# Shaping a nanobody against calsequestrin-2

The target is human calsequestrin-2, a calcium-storage protein of heart muscle: LNFPTYDGKDRVVSLSEKNFKQVLKKYDLLCLYYHEPVSSDKVTQKQFQLKEIVLELVAQVLEHKAIGFVMVDAKKEAKLAKKLGFDEEGSLYILKGDRTIEFDGEFAADVLVEFLLDLIEDPVEIISSKLEVQAFERIEDYIKLIGFFKSEDSEYYKAFEEAAEHFQPYIKFFATFDKGVAKKLSLKMNEVDFYEPFMDEPIAIPNKPYTEEELVEFVKEHQRPTLRRLRPEEMFETWEDDLNGIHIVAFAEKSDPDGYEFLEILKQVARDNTDNPDLSILWIDPDDFPLLVAYWEKTFKIDLFRPQIGVVNVTDADSVWMEIPDDDDLPTAEELEDWIEDVLSGKIN

The starting design is a 124-residue nanobody: QVQLQESGGGLVQAGGSLRLSCTTSGFTFSRYAFSWFRQAPGEEREFVGAISWSGGSTDYADSVKGRFTISRDNAKNTFYLQMNSLKTEDTAVYYCAASKEMYFGYTPSEYDYWGQGTQVTVSS

Structure prediction before any mutation:
């Protein structure tokens, strides 16, 4: 997205006891920053001002959309904060209909704009042509689902759409009403296929037709792929989803030839090990996180723009990285598998 | 459609304890704020306490602070009122309530859905 210079117009509303009912009623989609009290400390004031500028820029870019932008001072409006029940100061909440989303992603204008634009879209993308099937098939780095239904009026489509709303915008839901599309994708009426990232074959969700609750439960049970891309819009939630106190982290810059090759090797390792419930590799493309590169390079003491794989302890952020010398070929899939086995067995910590 | 059903009321001696439950149905999300109110004979419904949509914030009437605790179990779609150190003046019909809004309030008019009530009687 092209971001304009902030024009200085105040579009973010400060909520108070006097106005909150009217403001909450006005918008179907509301972006609410529940911020810590602004102290006299210069560092804290600057950090708040930067977040305020991010919100004002997002509001400016999206001013033609029916999206409200608000903030609540946790101390100044303590009574209101208590009534609203937000429990984590410094958090961003998005209210869509009766759904409340705690935003666990990077607080950056481009991330928020894309996240909010995805939320105003329909939760299910309809596929009706060969070109759209090809576009669907090219999506390899998201969890995605696709179902075949009689029409938008089908109770089974409505259950699917309701399930999609639970996961929007993190998981991609697709549907077709076209028999030709269904044949191309080998879908039977009312059948839903679940695609894990980077795998050759989907999983047909068992026991069709489904209720909303059955679909939601299945997706929740399958949210930790063997290889997953860290995304700015959910990065903190993903970091909280560790296995036994660790993350296996791989840096691979997709736009760089060595990073692309390393990612292809990681995909093969994931395909060969998808039956291992103790393995989930977190792929990070440093191009997705320009504001965090310096912090991570300092913390992990590595060059993020080189192929890297390591294990990170979530408690103390200690890390151990596989040695991949600059002048050597990339590790083979077998070498990666051996290193991963050493990590999972506790030989490397 | 939202429905609320209280249970757990009964007779108890002063100083005793009782736990009320409010089982809910018709919620698509566990995002509603909930409250307990009570009504003694000849009196208006009185705020007892409330719990936020997340469970992270509660508030109580002064008369019950330190003795009553509200909690919620989203897996069971149920929220609770634990009443300890009961006094005869706690005798009332107890109602659970939910709002269409995510925020809680302190007056009955702020709540859209009500249970049918459960009697709590505290004997001396």
């Amino acid at each position: 997205l092209n971001f304009p210079t902030y024009d200085g117009k105040d579009r973010v509303v400060s909520l108070s006891e006097k106005n909150f009912k009217q403001v909450l009623k006005k918008y179907d989609l509301l972006c609410l920053y529940y911020h810590e009290p602004v102290s006299s400390d210069k560092v804290t004031q600057k950090q708040f001002q930067l977040k305020e500028i991010v919100l004002e820029l997002v509001a400016q870019v999206l001013e033609h959309k029916a999206i409200g932008f608000v903030m609540v001072d946790a101390k100044k409006e303590a009574k209101l904060a208590k009534k609203l029940g937000f429990d984590e100061e410094g958090s961003l909440y998005i209210l869509k209909g009766d759904r409340t989303i705690e935003f666990d992603g990077e607080f950056a204008a481009d991330v928020l704009v894309e996240f909010l634009l995805d939320l105003i879209e329909d939760p299910v993308e309809i596929i009706s042509s060969k070109l759209e099937v090809q576009a669907f098939e090219r999506i390899e780095d998201y969890i995605k689902l696709i179902g075949f239904f009689k029409s938008e009026d089908s109770e089974y489509y409505k259950a699917f759409e309701e399930a999609a709303e639970h996961f929007q915008p993190y998981i991609k839901f697709f549907a077709t009403f076209d028999k030709g599309v269904a044949k191309k994708l080998s879908l039977k009426m009312n059948e839903v296929d679940f695609y894990e990232p980077f795998m050759d074959e989907p999983i047909a969700i068992p026991n069709k037709p489904y209720t909303e609750e059955e679909l939601v439960e299945f997706v929740k049970e399958h949210q930790r792929p063997t290889l997953r891309r860290l995304r700015p819009e959910e990065m903190f939630e993903t970091w909280e989803d560790d296995l036994n106190g660790i993350h296996i982290v791989a840096f691979a810059e997709k736009s760089d030839p060595d990073g692309y090759e390393f990612l292809e090797i990681l995909k093969q390792v994931a395909r060969d090990n998808t039956d291992n419930p103790d393995l989930s590799i977190l792929w990070i493309d440093p191009d997705d996180f320009p504001l965090l590169v310096a912090y991570w390079e300092k913390t992990f003491k590595i060059d993020l723009f080189r192929p890297q794989i390591g294990v990170v302890n979530v408690t103390d952020a200690d890390s151990v990285w596989m040695e991949i010398p600059d002048d050597d070929d990339l590790p083979t899939a077998e070498e990666l598998e051996d290193w991963i086995e050493d990590v999972l067995s506790g030989k490397i910590n | 459609q939202v429905q609320l059903q209280e249970s757990g009321g009964g007779l108890v001696q002063a100083g005793g304890s009782l736990r009320l439950s409010c089982t809910t149905s018709g919620f698509t999300f566990s995002r509603y704020a909930f409250s307990w109110f009570r009504q003694a004979p000849g009196e208006e419904r009185e705020f007892v306490g409330a719990i936020s949509w997340s469970g992270g914030s509660t508030d109580y009437a002064d008369s019950v602070k330190g003795r009553f605790t509200i909690s919620r179990d989203n897996a069971k779609n149920t929220f609770y009122l634990q009443m300890n150190s009961l006094k005869t003046e706690d005798t009332a019909v107890y109602y659970c309530a939910a709002s269409k809004e995510m925020y809680f309030g302190y007056t009955p008019s702020e709540y859209d859905y009500w249970g049918q009530g459960t009697q709590v009687t505290v004997s001396s």

The target site includes helical residues (Phe20, Lys21, Leu24, Lys79, Lys82 to Leu84, Glu212), the Gly85 to Asp87 loop, and the strands and turn from Tyr93 to Thr100. Numbering is sequential along each chain, not by antibody convention. All structures and outcomes here are computed rather than measured.

## Step 1: E101T, M102I

Both mutations lie in the binder's CDR3 loop. The starting design has no reliable pose, so its contacts are unknown. Judged against it, the pair confers greatly improved predicted binding and becomes the current lead.

Binder Ile102 rests against target Leu84 and Leu95, while Thr101 makes no lasting contact. Hydrophobic packing plausibly helps, though removing the glutamate may matter too.

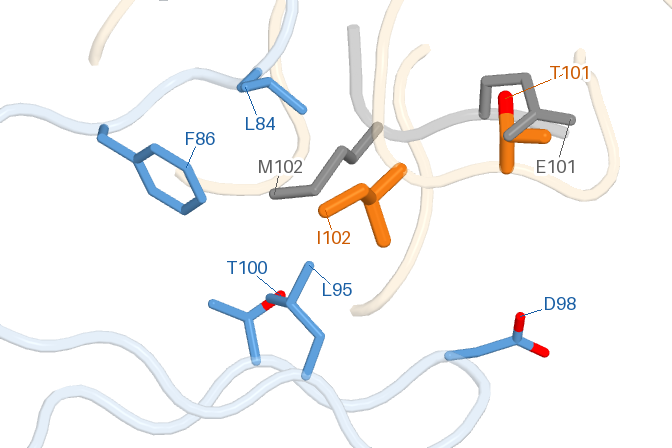
M102I and E101T near target Leu84, Phe86 and Leu95, with old side chains gray, new ones orange and target residues blue. These views use one predicted model apiece and draw its polar contacts as dashes; the text goes by what most predictions agree on, which may be fewer bonds.

## Step 2: T101L, I102K

Leucine replaces the binder's unengaged Thr101, and lysine replaces the isoleucine touching target Leu84 and Leu95. Judged against the current lead, this variant's predicted hold is far looser.

No dependable pose emerges. A charge beside the target's leucines may be costly, but neither mutation is tested alone.

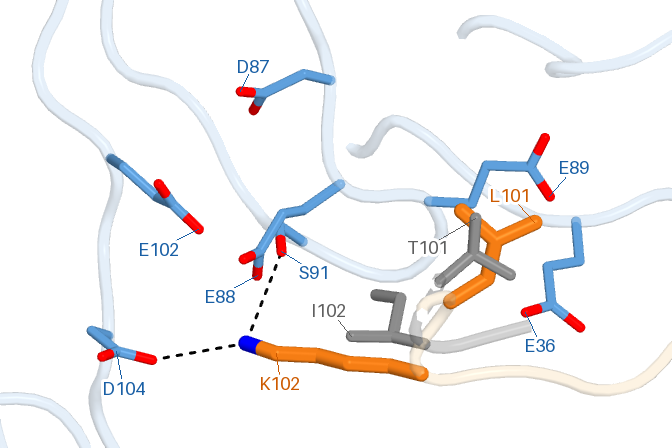
I102K and T101L, with the old binder overlaid on the new pose, near target Asp87, Glu88 and Glu89.

## Step 3: T101L, I102R, G105D

Alongside T101L, arginine replaces the leucine-facing Ile102, and aspartate replaces CDR3 Gly105, which has no stable partner. The prediction is impaired binding relative to the current lead.

Binder Arg102 touches target Leu95 and hydrogen-bonds to the Gly97 backbone. Binder Asp105 forms salt bridges with target Lys21 and Lys83, and binder Tyr106 meets target Lys79. These gains apparently fail to offset some cost, perhaps Leu101 or position 102's lost contact with target Leu84.

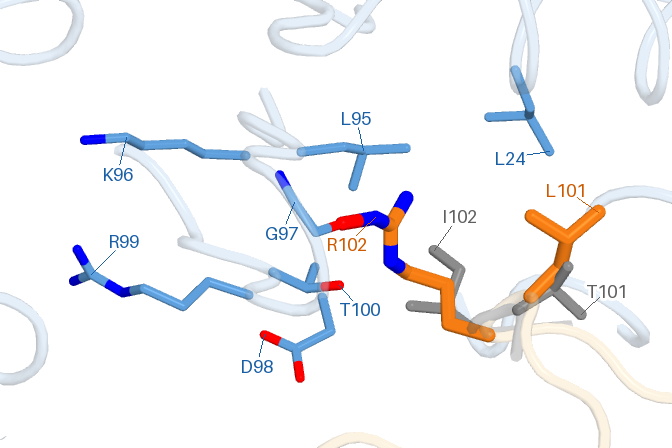
I102R and T101L near target Leu95, Gly97 and Asp98.

## Step 4: G26R, T101L, I102R

The same mutations at 101 and 102 now accompany arginine at CDR1 Gly26, which has no regular target contact. This variant should bind far less tightly than the current lead.

Its placement is uncertain, so contacts cannot explain the loss.

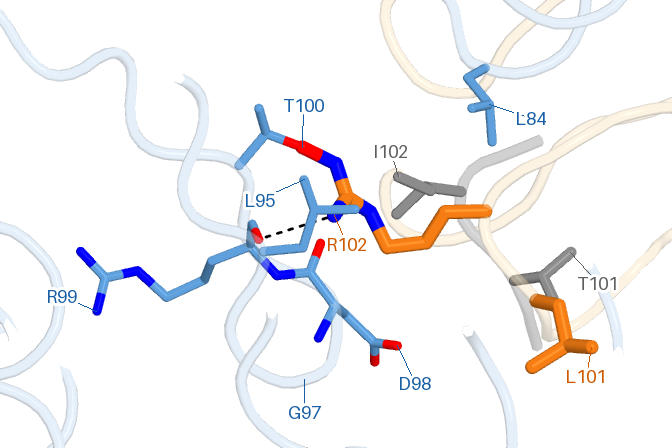
I102R and T101L near target Leu84, Leu95 and Gly97.

## Step 5: T101L, I102R, F104W

Here the pair joins an enlargement of binder Phe104, which lies against target Lys82 and Lys83 and shares a backbone hydrogen bond with the latter. Under these mutations, predicted binding is far worse than the current lead's.

Again there is no trustworthy pose. Tryptophan may be too bulky, but every Leu101 variant has lost ground, so F104W cannot be singled out.

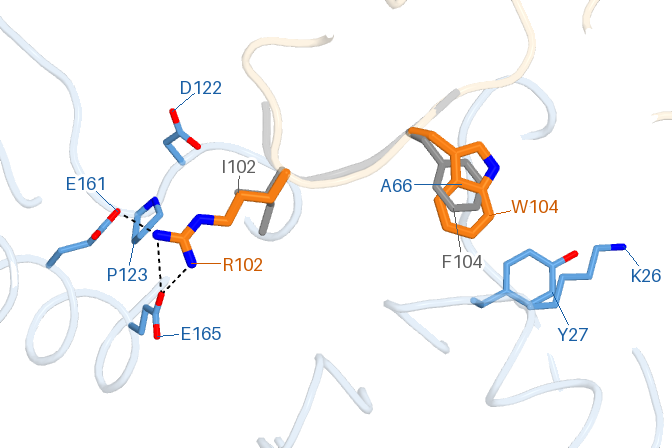
I102R and F104W, with the old binder overlaid on the new pose, near target Lys26, Tyr27 and Glu161.

## Step 6: T28K, T101Y, I102R, G105D

CDR1 Thr28 only grazes target Glu212. In CDR3, Ile102 touches the target's leucines, while Thr101 and Gly105 are unengaged. Judged against the current lead, these mutations confer slightly improved predicted binding, and all are kept.

Binder Lys28 forms a salt bridge with target Glu212, and Asp105 pairs with target Lys21 and Lys83. Binder Arg102 lies along target Leu95 and Asp98, hydrogen-bonding to Thr100 and the backbones of Gly97 and Arg99. Tyr101 finds no steady partner. Binder Arg31 now nears the like-charged target Arg99, and binder Asp59 leaves target Lys82, possibly limiting the gain. Only positions 28 and 101 differ from step 3, so the Lys28 salt bridge, tyrosine instead of leucine, or both probably make the difference.

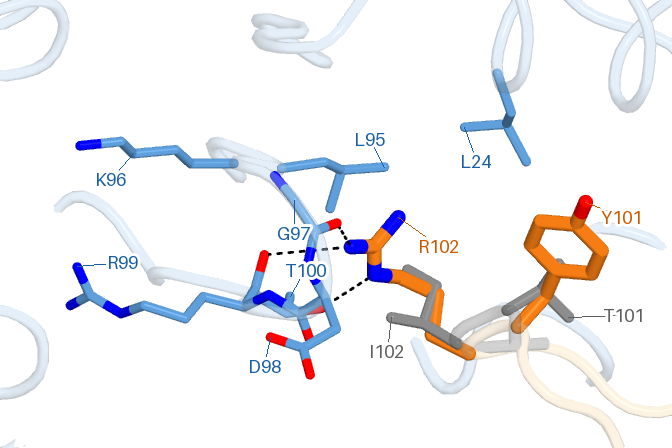
I102R and T101Y near target Leu95, Gly97, Arg99 and Thr100.

## Step 7: F29L, S30Y

Neither Phe29 nor Ser30, both in CDR1, consistently touches the target. Judged against the current lead, the variant's modelled hold is looser.

The replacements make no stable contact either, leaving the loss unexplained.

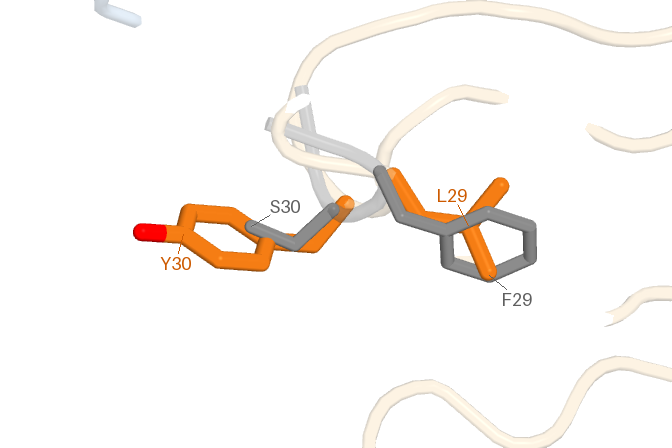
S30Y and F29L, with no target residue close enough to draw.

## Step 8: F29L, G55K

F29L now comes with lysine at CDR2 Gly55, another position without a steady partner. The prediction is severely impaired binding compared with the current lead.

The binder has no convincing pose. Glycine permits backbone shapes that lysine disfavors, so CDR2 may be distorted.

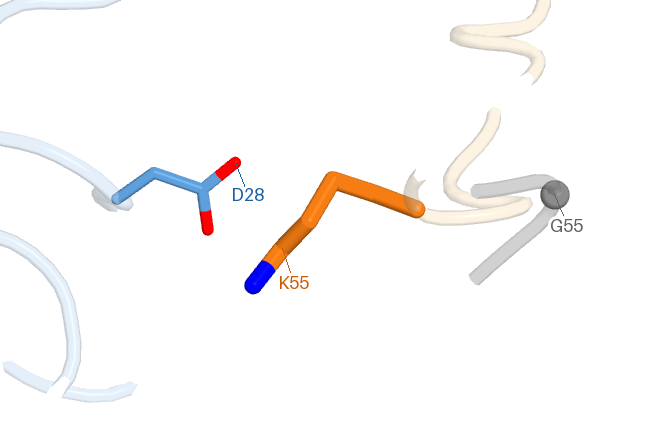
G55K, with the old binder overlaid on the new pose, near target Asp28.

## Step 9: F29L, S30D

F29L is paired with aspartate at the binder's unengaged Ser30. This variant should bind slightly more tightly than the current lead, and it takes over.

Neither new residue engages the target. Binder Asp59 regains target Lys82, while Arg102 loses its hydrogen bond to target Thr100. Comparison with step 7 favors aspartate over tyrosine at 30, perhaps through loop shape or charge.

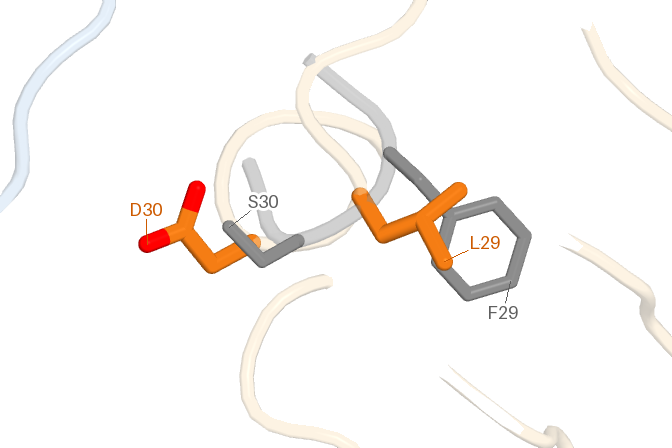
F29L and S30D, with no target residue close enough to draw.

## Step 10: R102S, E110Y

In CDR3, Arg102 touches target Asp98 and bonds to the Gly97 backbone, while binder Glu110 forms a salt bridge with target Lys21. Under these mutations, computed binding is far worse than the current lead's.

No reliable pose remains. Serine lacks arginine's reach and tyrosine lacks glutamate's charge, so either could be responsible.

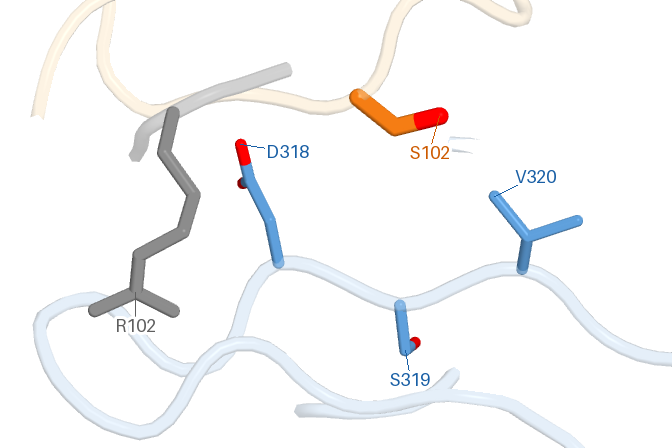
R102S, with the old binder overlaid on the new pose, near target Asp318, Ser319 and Val320.

## Step 11: A98K, S99N, K100R

These residues begin CDR3 and have no persistent target contacts. Judged against the current lead, the mutations confer improved predicted binding and are carried forward.

The new side chains also stay unengaged. However, binder Tyr32 replaces Arg102 in packing against target Asp98, and Arg102 regains hydrogen bonds to target Thr100 and the Arg99 backbone. The loop's base may be repositioning its neighbors.

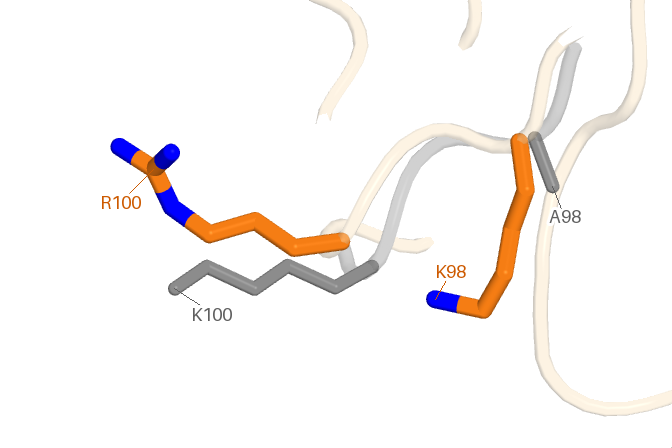
K100R and A98K, with no target residue close enough to draw.

## Step 12: Y32H, Y101E, Y103D

Binder Tyr32 touches and hydrogen-bonds to target Asp98, and Tyr101 now leans on target Lys25. Binder Tyr103 nestles among target Phe20, Lys21, Leu24 and Leu84. Judged against the current lead, the variant's expected hold is far looser.

Its pose is unresolved. Aspartate on the largely hydrophobic patch beneath position 103 is a plausible cause, though all three tyrosines go together.

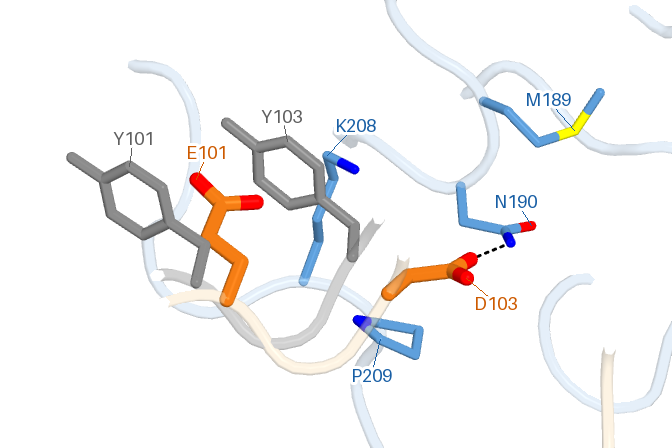
Y103D and Y101E, with the old binder overlaid on the new pose, near target Met189, Asn190 and Lys208.

## Step 13: K28R, N99S, R100T

Binder Lys28 pairs with target Glu212, while CDR3 Asn99 and Arg100 lack partners. The prediction is slightly improved binding, making this variant the current lead.

Binder Arg28 keeps the salt bridge, and Ser99 and Thr100 remain unengaged. Binder Asp105 gains packing against target Lys83, while Asp59 loses a salt bridge to target Lys82. These shifts do not clearly explain the small gain.

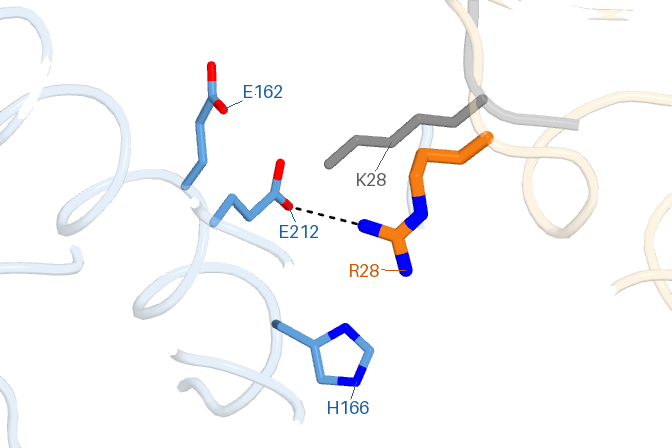
K28R near target Glu162, His166 and Glu212.

## Step 14: R28K, G56S, S57T, T100R, T107Q

In CDR2, Gly56 just brushes target Asp87, and Ser57 hydrogen-bonds to the target's Lys82 backbone. Binder Arg28 pairs with target Glu212, while CDR3 Thr100 and Thr107 have no lasting contacts. Under these mutations, predicted binding is slightly better than the current lead's, and all are kept.

Binder Ser56 touches and hydrogen-bonds to target Asp87. Thr57 retains the backbone bond and adds packing against target Lys82 and Gly85. Binder Lys28 preserves its salt bridge, and Arg100 and Gln107 stay unengaged. Binder Tyr101 and Asp105 lose packing against target Lys25 and Lys83, respectively. A closer CDR2 fit may explain the gain, but it is not isolated.

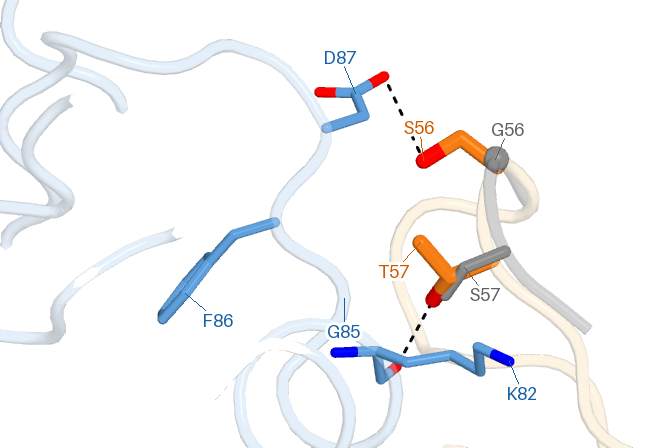
S57T and G56S near target Lys82, Gly85 and Asp87.

## What the target asks of a binder

The best design comes from step 14, with a confidently modelled interface and far better predicted binding than the start: QVQLQESGGGLVQAGGSLRLSCTTSGFKLDRYAFSWFRQAPGEEREFVGAISWSGSTTDYADSVKGRFTISRDNAKNTFYLQMNSLKTEDTAVYYCAKSRYRYFDYQPSEYDYWGQGTQVTVSS

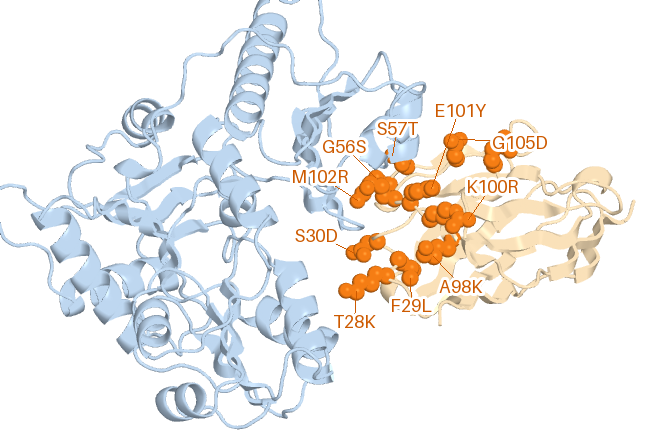
The whole final complex, with the target pale blue, the binder pale orange and side chains that differ from the start as orange spheres.

The predictions favor an interface centered on CDR3. Aromatic Tyr103 covers the target's hydrophobic patch, while Phe104 and Tyr106 lie against target lysines. Acidic binder residues at 105 and 110 meet target Lys21, with 105 also reaching Lys83. Position 102 accepts isoleucine or, with suitable accompanying mutations, an arginine that reaches the target's Gly97 to Thr100 segment.

Around this core, the favored binder has a positive charge at 28 for target Glu212, Arg31 and Tyr32 for target Asp98, and Trp53 and Ser54 for the target backbone at Leu84 and Gly85. Small hydroxyl side chains suit binder positions 56 and 57. Binder residues without direct contacts, at 30 and 98 to 100, also matter.

The predictions disfavor tyrosine at binder position 30 and combinations carrying leucine at 101, lysine at 55 or 102, or replacements that strip out the contacting tyrosines or Arg102 and Glu110. Most of these warnings rest on grouped mutations, so they apply less surely to any single one.